# Designing an antibody Fv against a Pseudomonas LprI family protein

The target is a Pseudomonas protein of the LprI lysozyme inhibitor family, or possibly one domain of it. The site is a helical surface where acidic and basic side chains lie among a few aromatic ones.

Target sequence: MVDYANESYPAWKKSNEDMDKRYKQLMKEAEQEPKKDSASRLASAKDHWERFRADFCRSVSDTYGGAWSSTHESEYRVKLANQFKNIMDDYGW

Starting Fv: VH: EVQLVESGGGLVKPGGSLKLSCAASGFTSIEYELSWVRQSPEKRLEWVAEVFTTEPYGYYPDTLTGRFTISRDNAKNTLYLEMTSLRSEDTAMYYCASEYLGEEYWGQGTLVTVSA VL: DIVMTQSPSSLAVSVGEKVTMSCRSSQSLNDDDDDPRYLAWFQQKPGQSPKMLIYWASTRYSGVPDRFTGSGSGTDFTLTISSVQAEDLAVYYCKQDYNGPTFGGGTKLEIK

A model of the two together, with the target as the first chain:
């Protein structure tokens, strides 16, 4: 059972949308590749990355606790989304 | 395939409480949005509550904060909406919805009627 | 809250006609790169739950026919149906999720 703490609507959502849009552009390119493994490997990488982000950001939240836990978690969600987007921006160069 | 099935709606008197359920199945990602959206008899749509499944935080419109509480039973993959201090303006069809990477799903809705 | 205003509130057209409906937000929905990714359109047929038609202002949801086109940016957005079909009878809603999601009041499309 998960009891959700009440919070203001998350500022990190914008950086997450930027990353997701870039990911979908790459997926569209990967689906056009002759080898179908390219798209499935990218989808798997995104899934594993999301699992990594969830655990890491929760660890930050657990470490700081209290009134600051949501702020610290959000900051790392932004950092990680921007990092993944930057890596995807370099894809194919 | 993704399925969302709401239940728990019914007739309640003003000031009463009700707990809605949304049974979710068929998801392949751990990261997705789950939300409650209601539709009034006048057909207006209003977001009521939202969670991101990898966070412990619930998000609500300011006008509903304190009266509505969202929770989730991970073992049953069920989202709940607990509503208290119900008013006639809370009468609506309550939908459960989810979203990930442009894939969006809605349940059939469960009707809540608040009337004396 | 961002207020979403839709117009017209209703309209009736014949099969095959072009339909344009508008959605206006009380503040810009563009990100820092002037990308209007926070606007979506939904279709609700009688007796059904809403279904997504368009997301990110102009991207068609899977399975949505080509006759549905979303466009616009900033505060002004348009849904166009190039050749209306009988099954398009519905109420159409816009939604923003730039911050706490809000919906427009809807445009009811009737078929003559």
């Amino acid at each position: 059972m998960v009891d959700y703490a009440n919070e203001s609507y998350p500022a990190w959502k914008k950086s997450n949308e930027d990353m997701d849009k870039r990911y979908k552009q790459l997926m569209k390119e990967a689906e056009q590749e002759p080898k179908k493994d390219s798209a499935s490997r990218l989808a798997s990488a995104k899934d594993h990355w999301e699992r990594f982000r969830a655990d890491f950001c929760r660890s930050v939240s657990d470490t700081y606790g209290g009134a600051w836990s949501s702020t610290h978690e959000s900051e790392y969600r932004v950092k990680l989304a921007n990092q993944f987007k930057n890596i995807m921006d370099d894809y194919g160069w | 395939e993704v399925q969302l099935v709401e239940s728990g709606g019914g007739l309640v008197k003003p000031g009463g409480s009700l707990k809605l359920s949304c049974a979710a199945s068929g998801f392949t990602s751990i990261e997705y949005e789950l939300s409650w959206v209601r539709q009034s008899p006048e057909k207006r749509l209003e977001w009521v509550a939202e969670v991101f499944t990898t966070e412990p935080y619930g998000y609500y419109p300011d006008t509903l904060t304190g009266r509505f509480t969202i929770s989730r039973d991970n073992a049953k993959n069920t989202l709940y909406l607990e509503m208290t201090s119900l008013r006639s303006e809370d009468t609506a069809m309550y939908y459960c919805a989810s979203e990930y990477l442009g894939e969006e799903y809605w349940g059939q809705g469960t009707l809540v009627t608040v009337s004396a | 809250d961002i207020v979403m205003t839709q117009s017209p509130s209703s309209l009736a057209v014949s099969v095959g006609e072009k339909v344009t409906m508008s959605c206006r937000s009380s503040q810009s929905l563009n990100d820092d790169d002037d990308d209007p990714r926070y606007l979506a359109w939904f279709q609700q047929k009688p007796g059904q739950s809403p279904k997504m038609l368009i997301y990110w202002a102009s991207t068609r949801y899977s399975g949505v026919p080509d006759r549905f086109t979303g466009s616009g940016s900033g505060t002004d957005f348009t849904l166009t149906i190039s050749s209306v079909q009988a099954e398009d009878l519905a109420v159409y809603y816009c939604k923003q999720d730039y911050n706490g999601p809000t919906f427009g009041g809807g445009t009811k499309l009737e078929i003559k």

Every structure and binding outcome here comes from computation, not experiment. Numbering is sequential along each chain. Binder residues carry VH or VL, and all others belong to the target. Each variant is built on and compared with the working design, the best so far.

1. What happens with VH Y59K, which puts lysine in place of a CDR-H2 ring lying against the target's Glu7, Ser8, Tyr9 and Pro10? Predicted affinity is essentially unchanged, and the starting Fv remains the working design. The lysine only grazes Ser8, but the Fv adopts a different pose, so the ring may still matter in the original one.

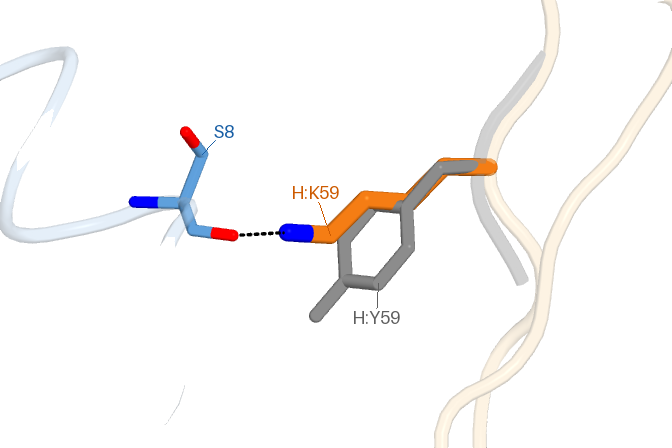
VH Y59K near Ser8, with the old binder laid onto the new pose, the old side chain gray, the new one orange and the target's residues blue. These views use one predicted model apiece and draw its polar contacts as dashes; the description keeps to bonds found in a majority of the models.

2. VH Glu31, in CDR-H1, rests against Glu50 and forms salt bridges with Arg53 and Arg77. What does VH E31P do? It scores far below the working design, and no reliable pose emerges. Proline cannot pair with the arginines and also restricts the backbone, either of which could explain the loss.

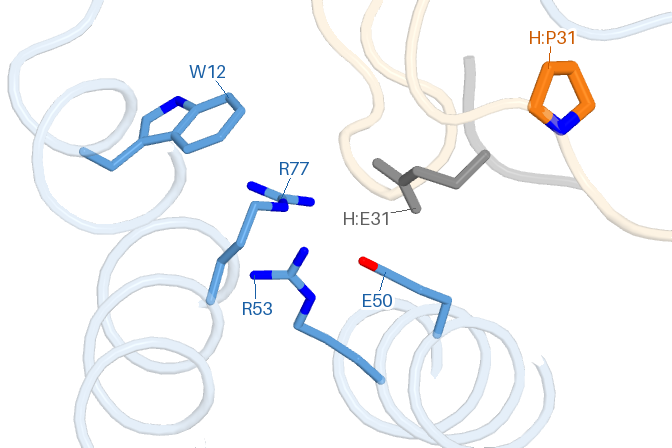
VH E31P with Trp12, Glu50, Arg53 and Arg77.

3. How do VH Y57S and VL D31Y fare together? The CDR-H2 tyrosine touches Glu7 and hydrogen-bonds to Ser61, Glu73 and the Ser70 backbone, while the CDR-L1 aspartate sits near the like-charged Asp18. Predicted affinity decreases, and the Fv cannot be placed with confidence. Losing the tyrosine's network is a plausible cause, though the two effects cannot be separated.

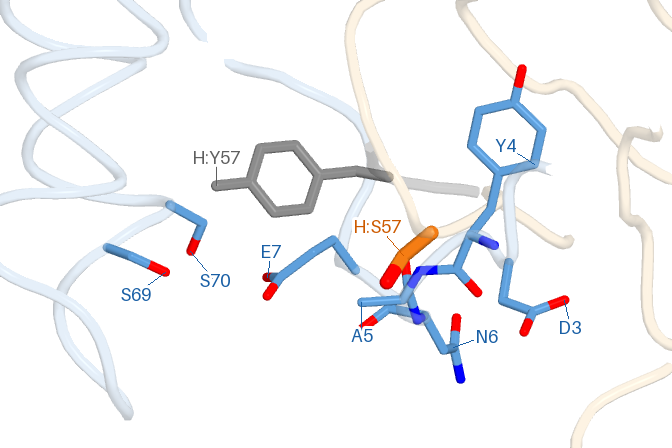
VH Y57S laid onto the earlier pose, near Glu7, Ser69 and Ser70.

4. What if VH Y59I substitutes a branched hydrocarbon for the ring that spans Glu7 to Pro10? This variant is far inferior by the score and has no dependable pose. Hydrophobicity alone seems insufficient here, and isoleucine may lack both the flat face of tyrosine and the flexibility of lysine.

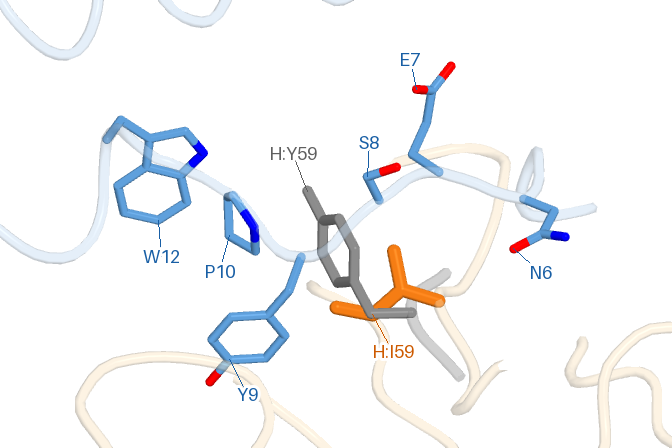
VH Y59I laid onto the earlier pose, near Glu7, Ser8, Tyr9 and Pro10.

5. VH Phe52, in CDR-H2, sits against Pro10, Trp12 and Lys13. What follows from VH F52L? Predicted affinity increases, and this becomes the working design. Leucine keeps Trp12 and reaches Arg77, while VH Glu33 settles against Lys13 and VH Glu55 against Arg77. The smaller side chain probably lets these charged pairs fit more closely, outweighing lost packing at Glu50 and Ser8.

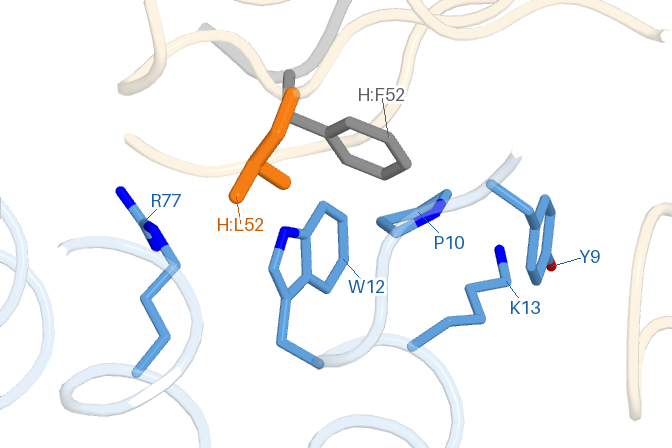
VH F52L among Pro10, Trp12, Lys13 and Arg77.

6. What about VH G102N with VL Y38W? The CDR-H3 glycine has no persistent contact, whereas the CDR-L1 tyrosine touches Lys14 and Glu17 and hydrogen-bonds to Asp18. The pair scores below the working design. Asparagine merely brushes Glu17, Asp20, Lys21 and Lys24, and tryptophan lies against Lys13 and Lys14. Asp18 loses both that hydrogen bond and its packing with VL Arg37, which may contribute.

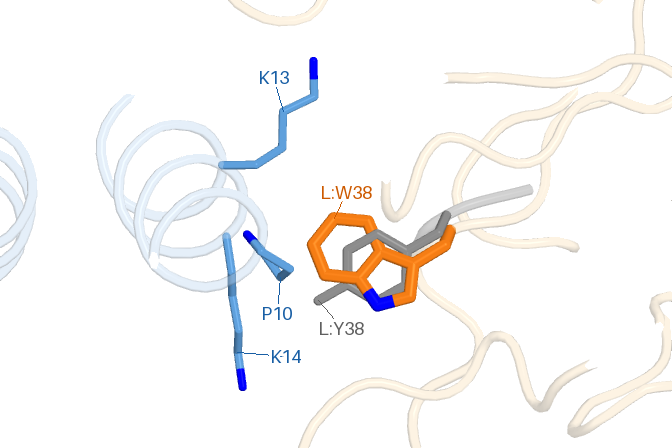
VL Y38W near Pro10, Lys13 and Lys14, with the old binder laid onto the new pose.

7. VH Tyr57 now hydrogen-bonds to Ser61, Ser69 and Glu73, and VL Arg37, in CDR-L1, touches Lys21 and forms a salt bridge with Asp18. Where do VH Y57F and VL R37I lead? Predicted affinity decreases sharply. Phenylalanine retains only Ser70, and isoleucine finds no lasting partner. Polar links disappear from both chains, so either mutation could be responsible.

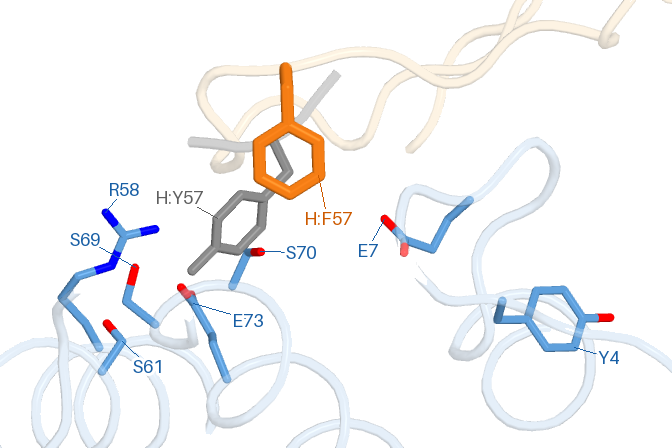
VH Y57F with Ser61, Ser69, Ser70 and Glu73.

8. How does the Fv respond to VH T54I with VL Y55E? The CDR-H2 threonine touches Ala54 and hydrogen-bonds to Arg77, and the framework tyrosine hydrogen-bonds to Lys24. The variant scores far below the working design, with its placement uncertain. Isoleucine has no hydroxyl to offer Arg77, and glutamate, despite its complementary charge, may be too short to reach Lys24.

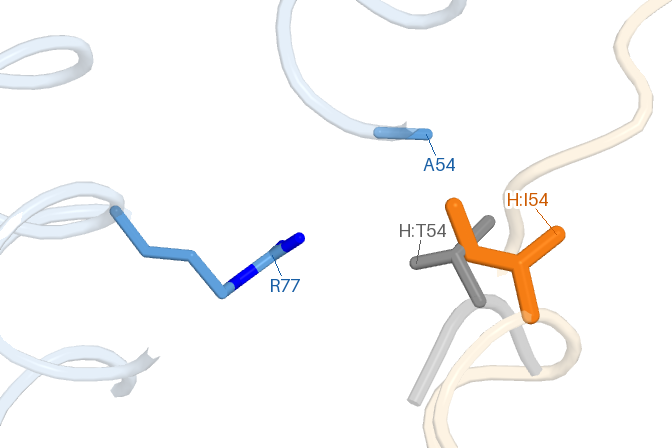
VH T54I beside Ala54 and Arg77.

9. What comes of combining VH E31N, VH E55R and VH L101D? VH Glu31 pairs with Arg53 and Arg77, VH Glu55 pairs with Arg77 and hydrogen-bonds to Trp12, and VH Leu101 in CDR-H3 lies against Asp20, Tyr23 and Lys24. The result is far inferior by the score and lacks a trustworthy pose. Likely costs include removing both acidic partners of Arg77, setting a positive charge beside it and bringing a negative charge to Asp20.

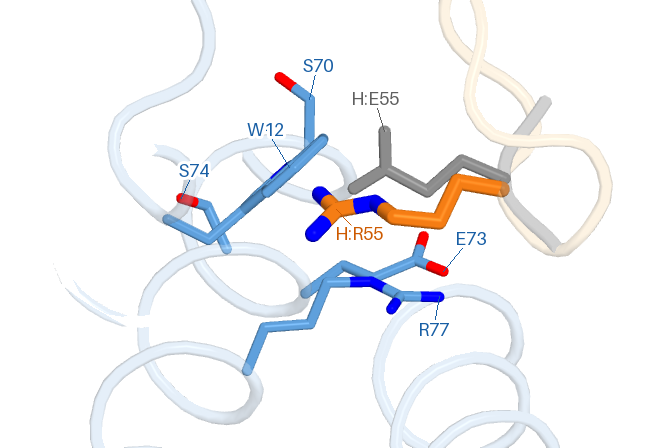
VH E55R laid onto the earlier pose, near Trp12, Glu73 and Arg77.

10. VH Tyr57 bonds to Ser61, Ser69 and Glu73, while VH Tyr59 covers Glu7, Tyr9 and Pro10 and hydrogen-bonds to Trp12. What do VH Y57L and VH Y59Q bring? Predicted affinity decreases greatly, and no convincing complex is modelled. Removing both rings probably strips CDR-H2 of much of its packing surface and hydrogen bonding.

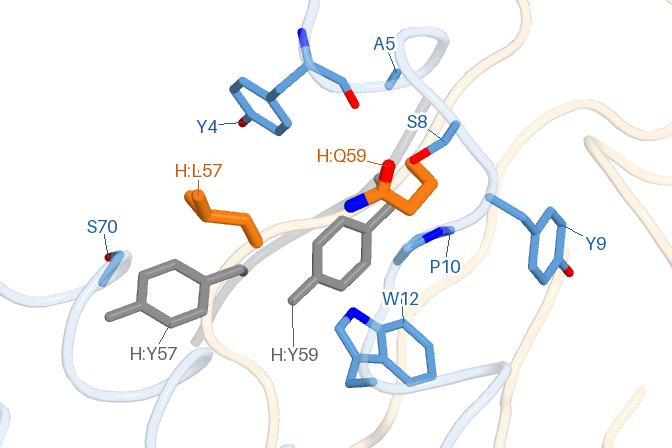
VH Y57L and VH Y59Q with Ala5, Tyr9, Pro10, Trp12 and Ser70.

11. What does VH Y57F do alone, removing just the hydroxyl from the tyrosine bonded to Ser61, Ser69 and Glu73? It scores far below the working design. The ring still meets Ala5, Ser70 and Glu73, but its hydrogen bonds are gone, and VH Tyr100 loses its packing with Glu50. This isolates the hydroxyl, which probably helps seat the loop on a polar patch.

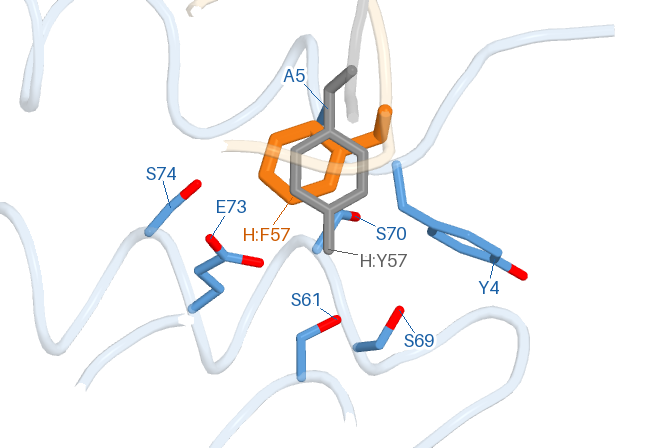
VH Y57F with Ala5, Ser61, Ser69, Ser70 and Glu73.

12. VH Pro56, in CDR-H2, leans on Arg58, and VL Asp97, in CDR-L3, forms a salt bridge with Lys13 close to Glu17. Which way do VH P56S and VL D97T move the design? The variant is superior by the score, and both mutations are carried forward. Serine only skims Arg58, as threonine does Glu17, while VH Glu31 regains its packing with Glu50. Less repulsion from Glu17 or a freer CDR-H2 backbone could outweigh the lost salt bridge.

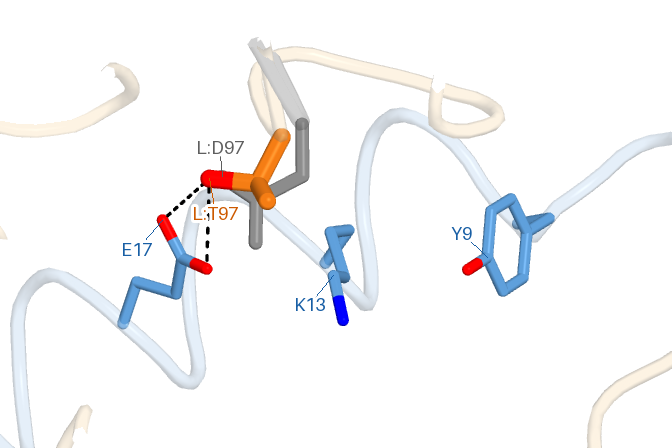
VL D97T near Tyr9, Lys13 and Glu17.

13. What should we expect from VH I30F, VL R37M and VL W56E? The CDR-H1 isoleucine touches Glu50 and Arg51, the arginine pairs with Asp18, and the CDR-L2 tryptophan covers Asp20, Lys21 and Lys24. Predicted affinity decreases steeply. Phenylalanine keeps the same partners, methionine has no stable contact, and glutamate pairs with Lys21. That new salt bridge apparently cannot repay the combined losses, which include the hold of VH Tyr100 on Glu50.

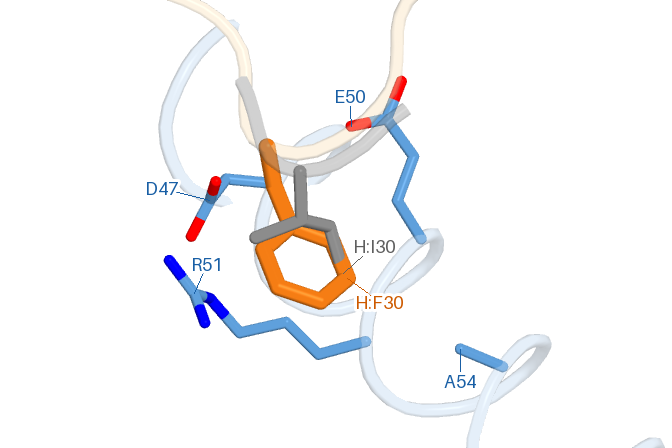
VH I30F with Asp47, Glu50, Arg51 and Ala54.

14. VH Ile30 lies against Glu50 and Arg51, and VL Pro101, in CDR-L3, against Tyr9. How do VH I30V and VL P101H compare? They score below the working design. Valine keeps both neighbours and histidine hydrogen-bonds to Tyr9, but VH Trp47 leaves Tyr9 and VH Glu50 loses a salt bridge with Lys13. The contacts do not single out a cause.

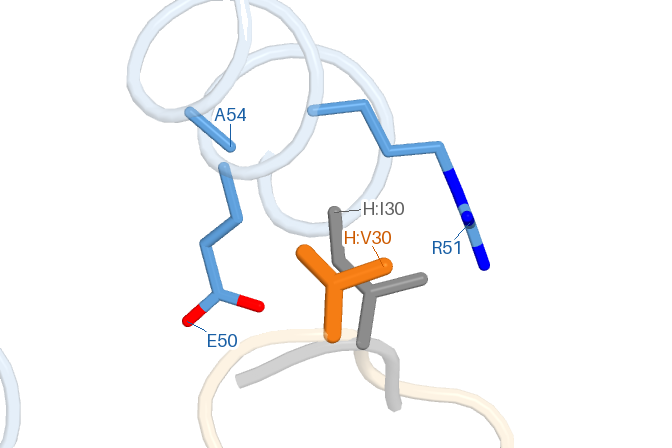
VH I30V with Glu50, Arg51 and Ala54.

15. VL Asp31 now forms a salt bridge with Lys14 while remaining near Asp18. What is the effect of VL D31F? The variant is far inferior by the score. Phenylalanine rests against both residues, and VL Tyr38 loses its hydrogen bond to Asp18. Pairing with Lys14 appears to be worth more than the added packing and relief from repulsion.

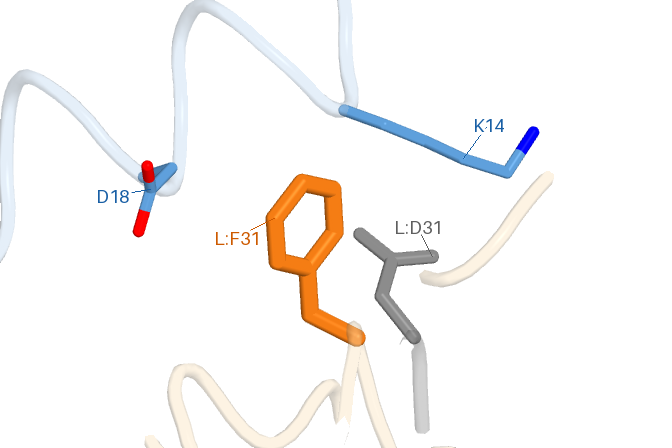
VL D31F beside Lys14 and Asp18.

16. And VH I30F by itself, where isoleucine meets Glu50 and Arg51? Predicted affinity decreases. The ring keeps those contacts and adds Ala54, but neighbouring VH Ser29 loses its hydrogen bond to Glu50. The extra bulk may nudge CDR-H1 out of position.

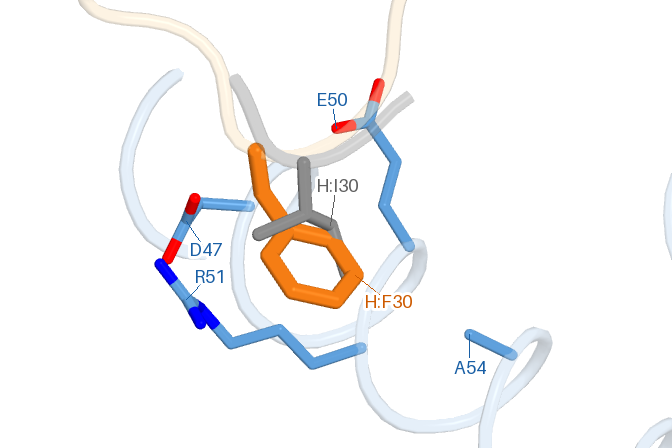
VH I30F near Asp47, Glu50, Arg51 and Ala54.

17. VL Thr59, in CDR-L2, has no regular contact with the target, and VL Gly100, in CDR-L3, just brushes Tyr9. What happens with VL T59D and VL G100L? The variant scores above the working design and replaces it. Aspartate makes no lasting contact, but leucine nestles against Asn6 and Tyr9, and Lys13 trades VH Glu50 for VH Glu99 as a salt-bridge partner. The new packing is a plausible explanation, although a longer-range effect of the aspartate cannot be excluded.

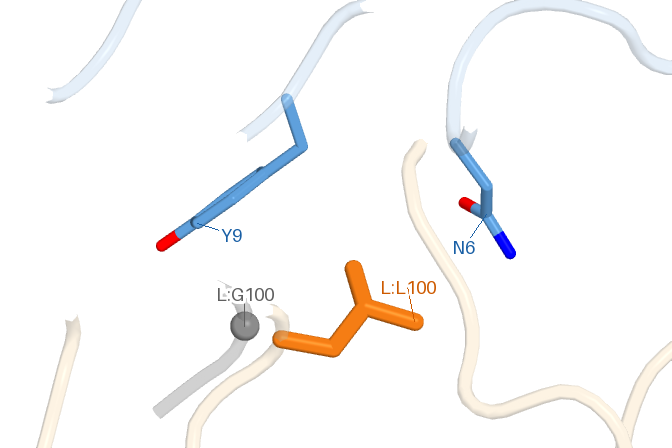
VL G100L beside Asn6 and Tyr9.

18. What do VH E99S, VL N30Q and VL Y38L do together? The CDR-H3 glutamate pairs with Lys13 near the like-charged Glu17, the CDR-L1 asparagine has no consistent partner, and the tyrosine touches Lys14 and Glu17. Predicted affinity increases, and all three are kept. Neither serine nor glutamine holds a contact, leucine lies against Lys13 and Glu17, and VL Asp35 switches its salt bridge from Lys21 to Lys14. Less negative charge near Glu17 and a reseated CDR-L1 may both help.

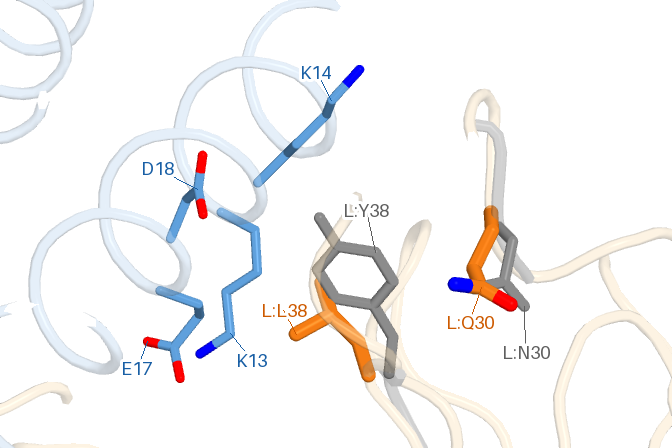
VL Y38L and VL N30Q with Lys13, Lys14, Glu17 and Asp18.

The best design carries VH F52L, P56S and E99S with VL N30Q, Y38L, T59D, D97T and G100L. It scores far above the starting Fv, and its interface is predicted with confidence.

Final Fv: VH: EVQLVESGGGLVKPGGSLKLSCAASGFTSIEYELSWVRQSPEKRLEWVAEVLTTESYGYYPDTLTGRFTISRDNAKNTLYLEMTSLRSEDTAMYYCASSYLGEEYWGQGTLVTVSA VL: DIVMTQSPSSLAVSVGEKVTMSCRSSQSLQDDDDDPRLLAWFQQKPGQSPKMLIYWASDRYSGVPDRFTGSGSGTDFTLTISSVQAEDLAVYYCKQTYNLPTFGGGTKLEIK

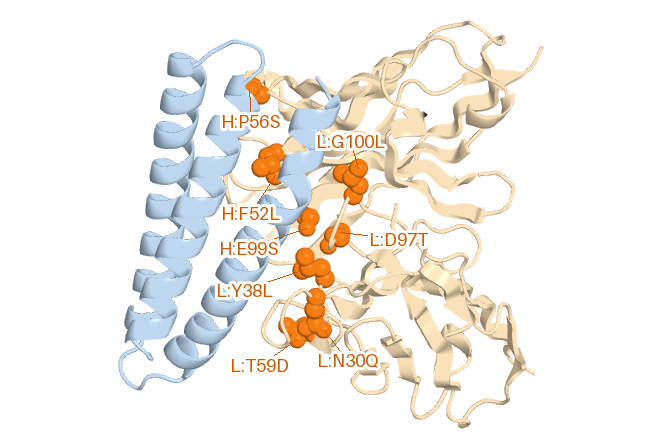
The whole final complex, with the target pale blue, the binder pale orange and side chains that differ from the start as orange spheres.

What, then, does this target want? The predictions favor acidic side chains facing its basic ones: VH Glu31 at Arg53 and Arg77, VH Glu55 at Arg77, VH Glu33 at Lys13, and VL Asp31 and VL Asp35 at Lys14. Near Glu17 they lean toward small neutral residues at VH 99 and VL 97, though neither mutation is tested alone.

For packing, they favor leucine over phenylalanine at VH 52, against Trp12. The best model also sets VL Leu100 against Tyr9, VL Leu38 against Lys13 and Glu17, and VH Leu101 and VL Trp56 along the helix from Asp20 to Lys24. VH Ser29, VH Ile30 and VH Tyr100 gather around Glu50. Tyrosine is strongly preferred at VH 57, although the final model shows its packing without the earlier hydrogen bonds.

The predictions argue against proline at VH 31, isoleucine at VH 59, and phenylalanine at VH 30, VH 57 or VL 31. On this highly charged surface, they favor added packing only when it is worth more than the polar contacts it displaces.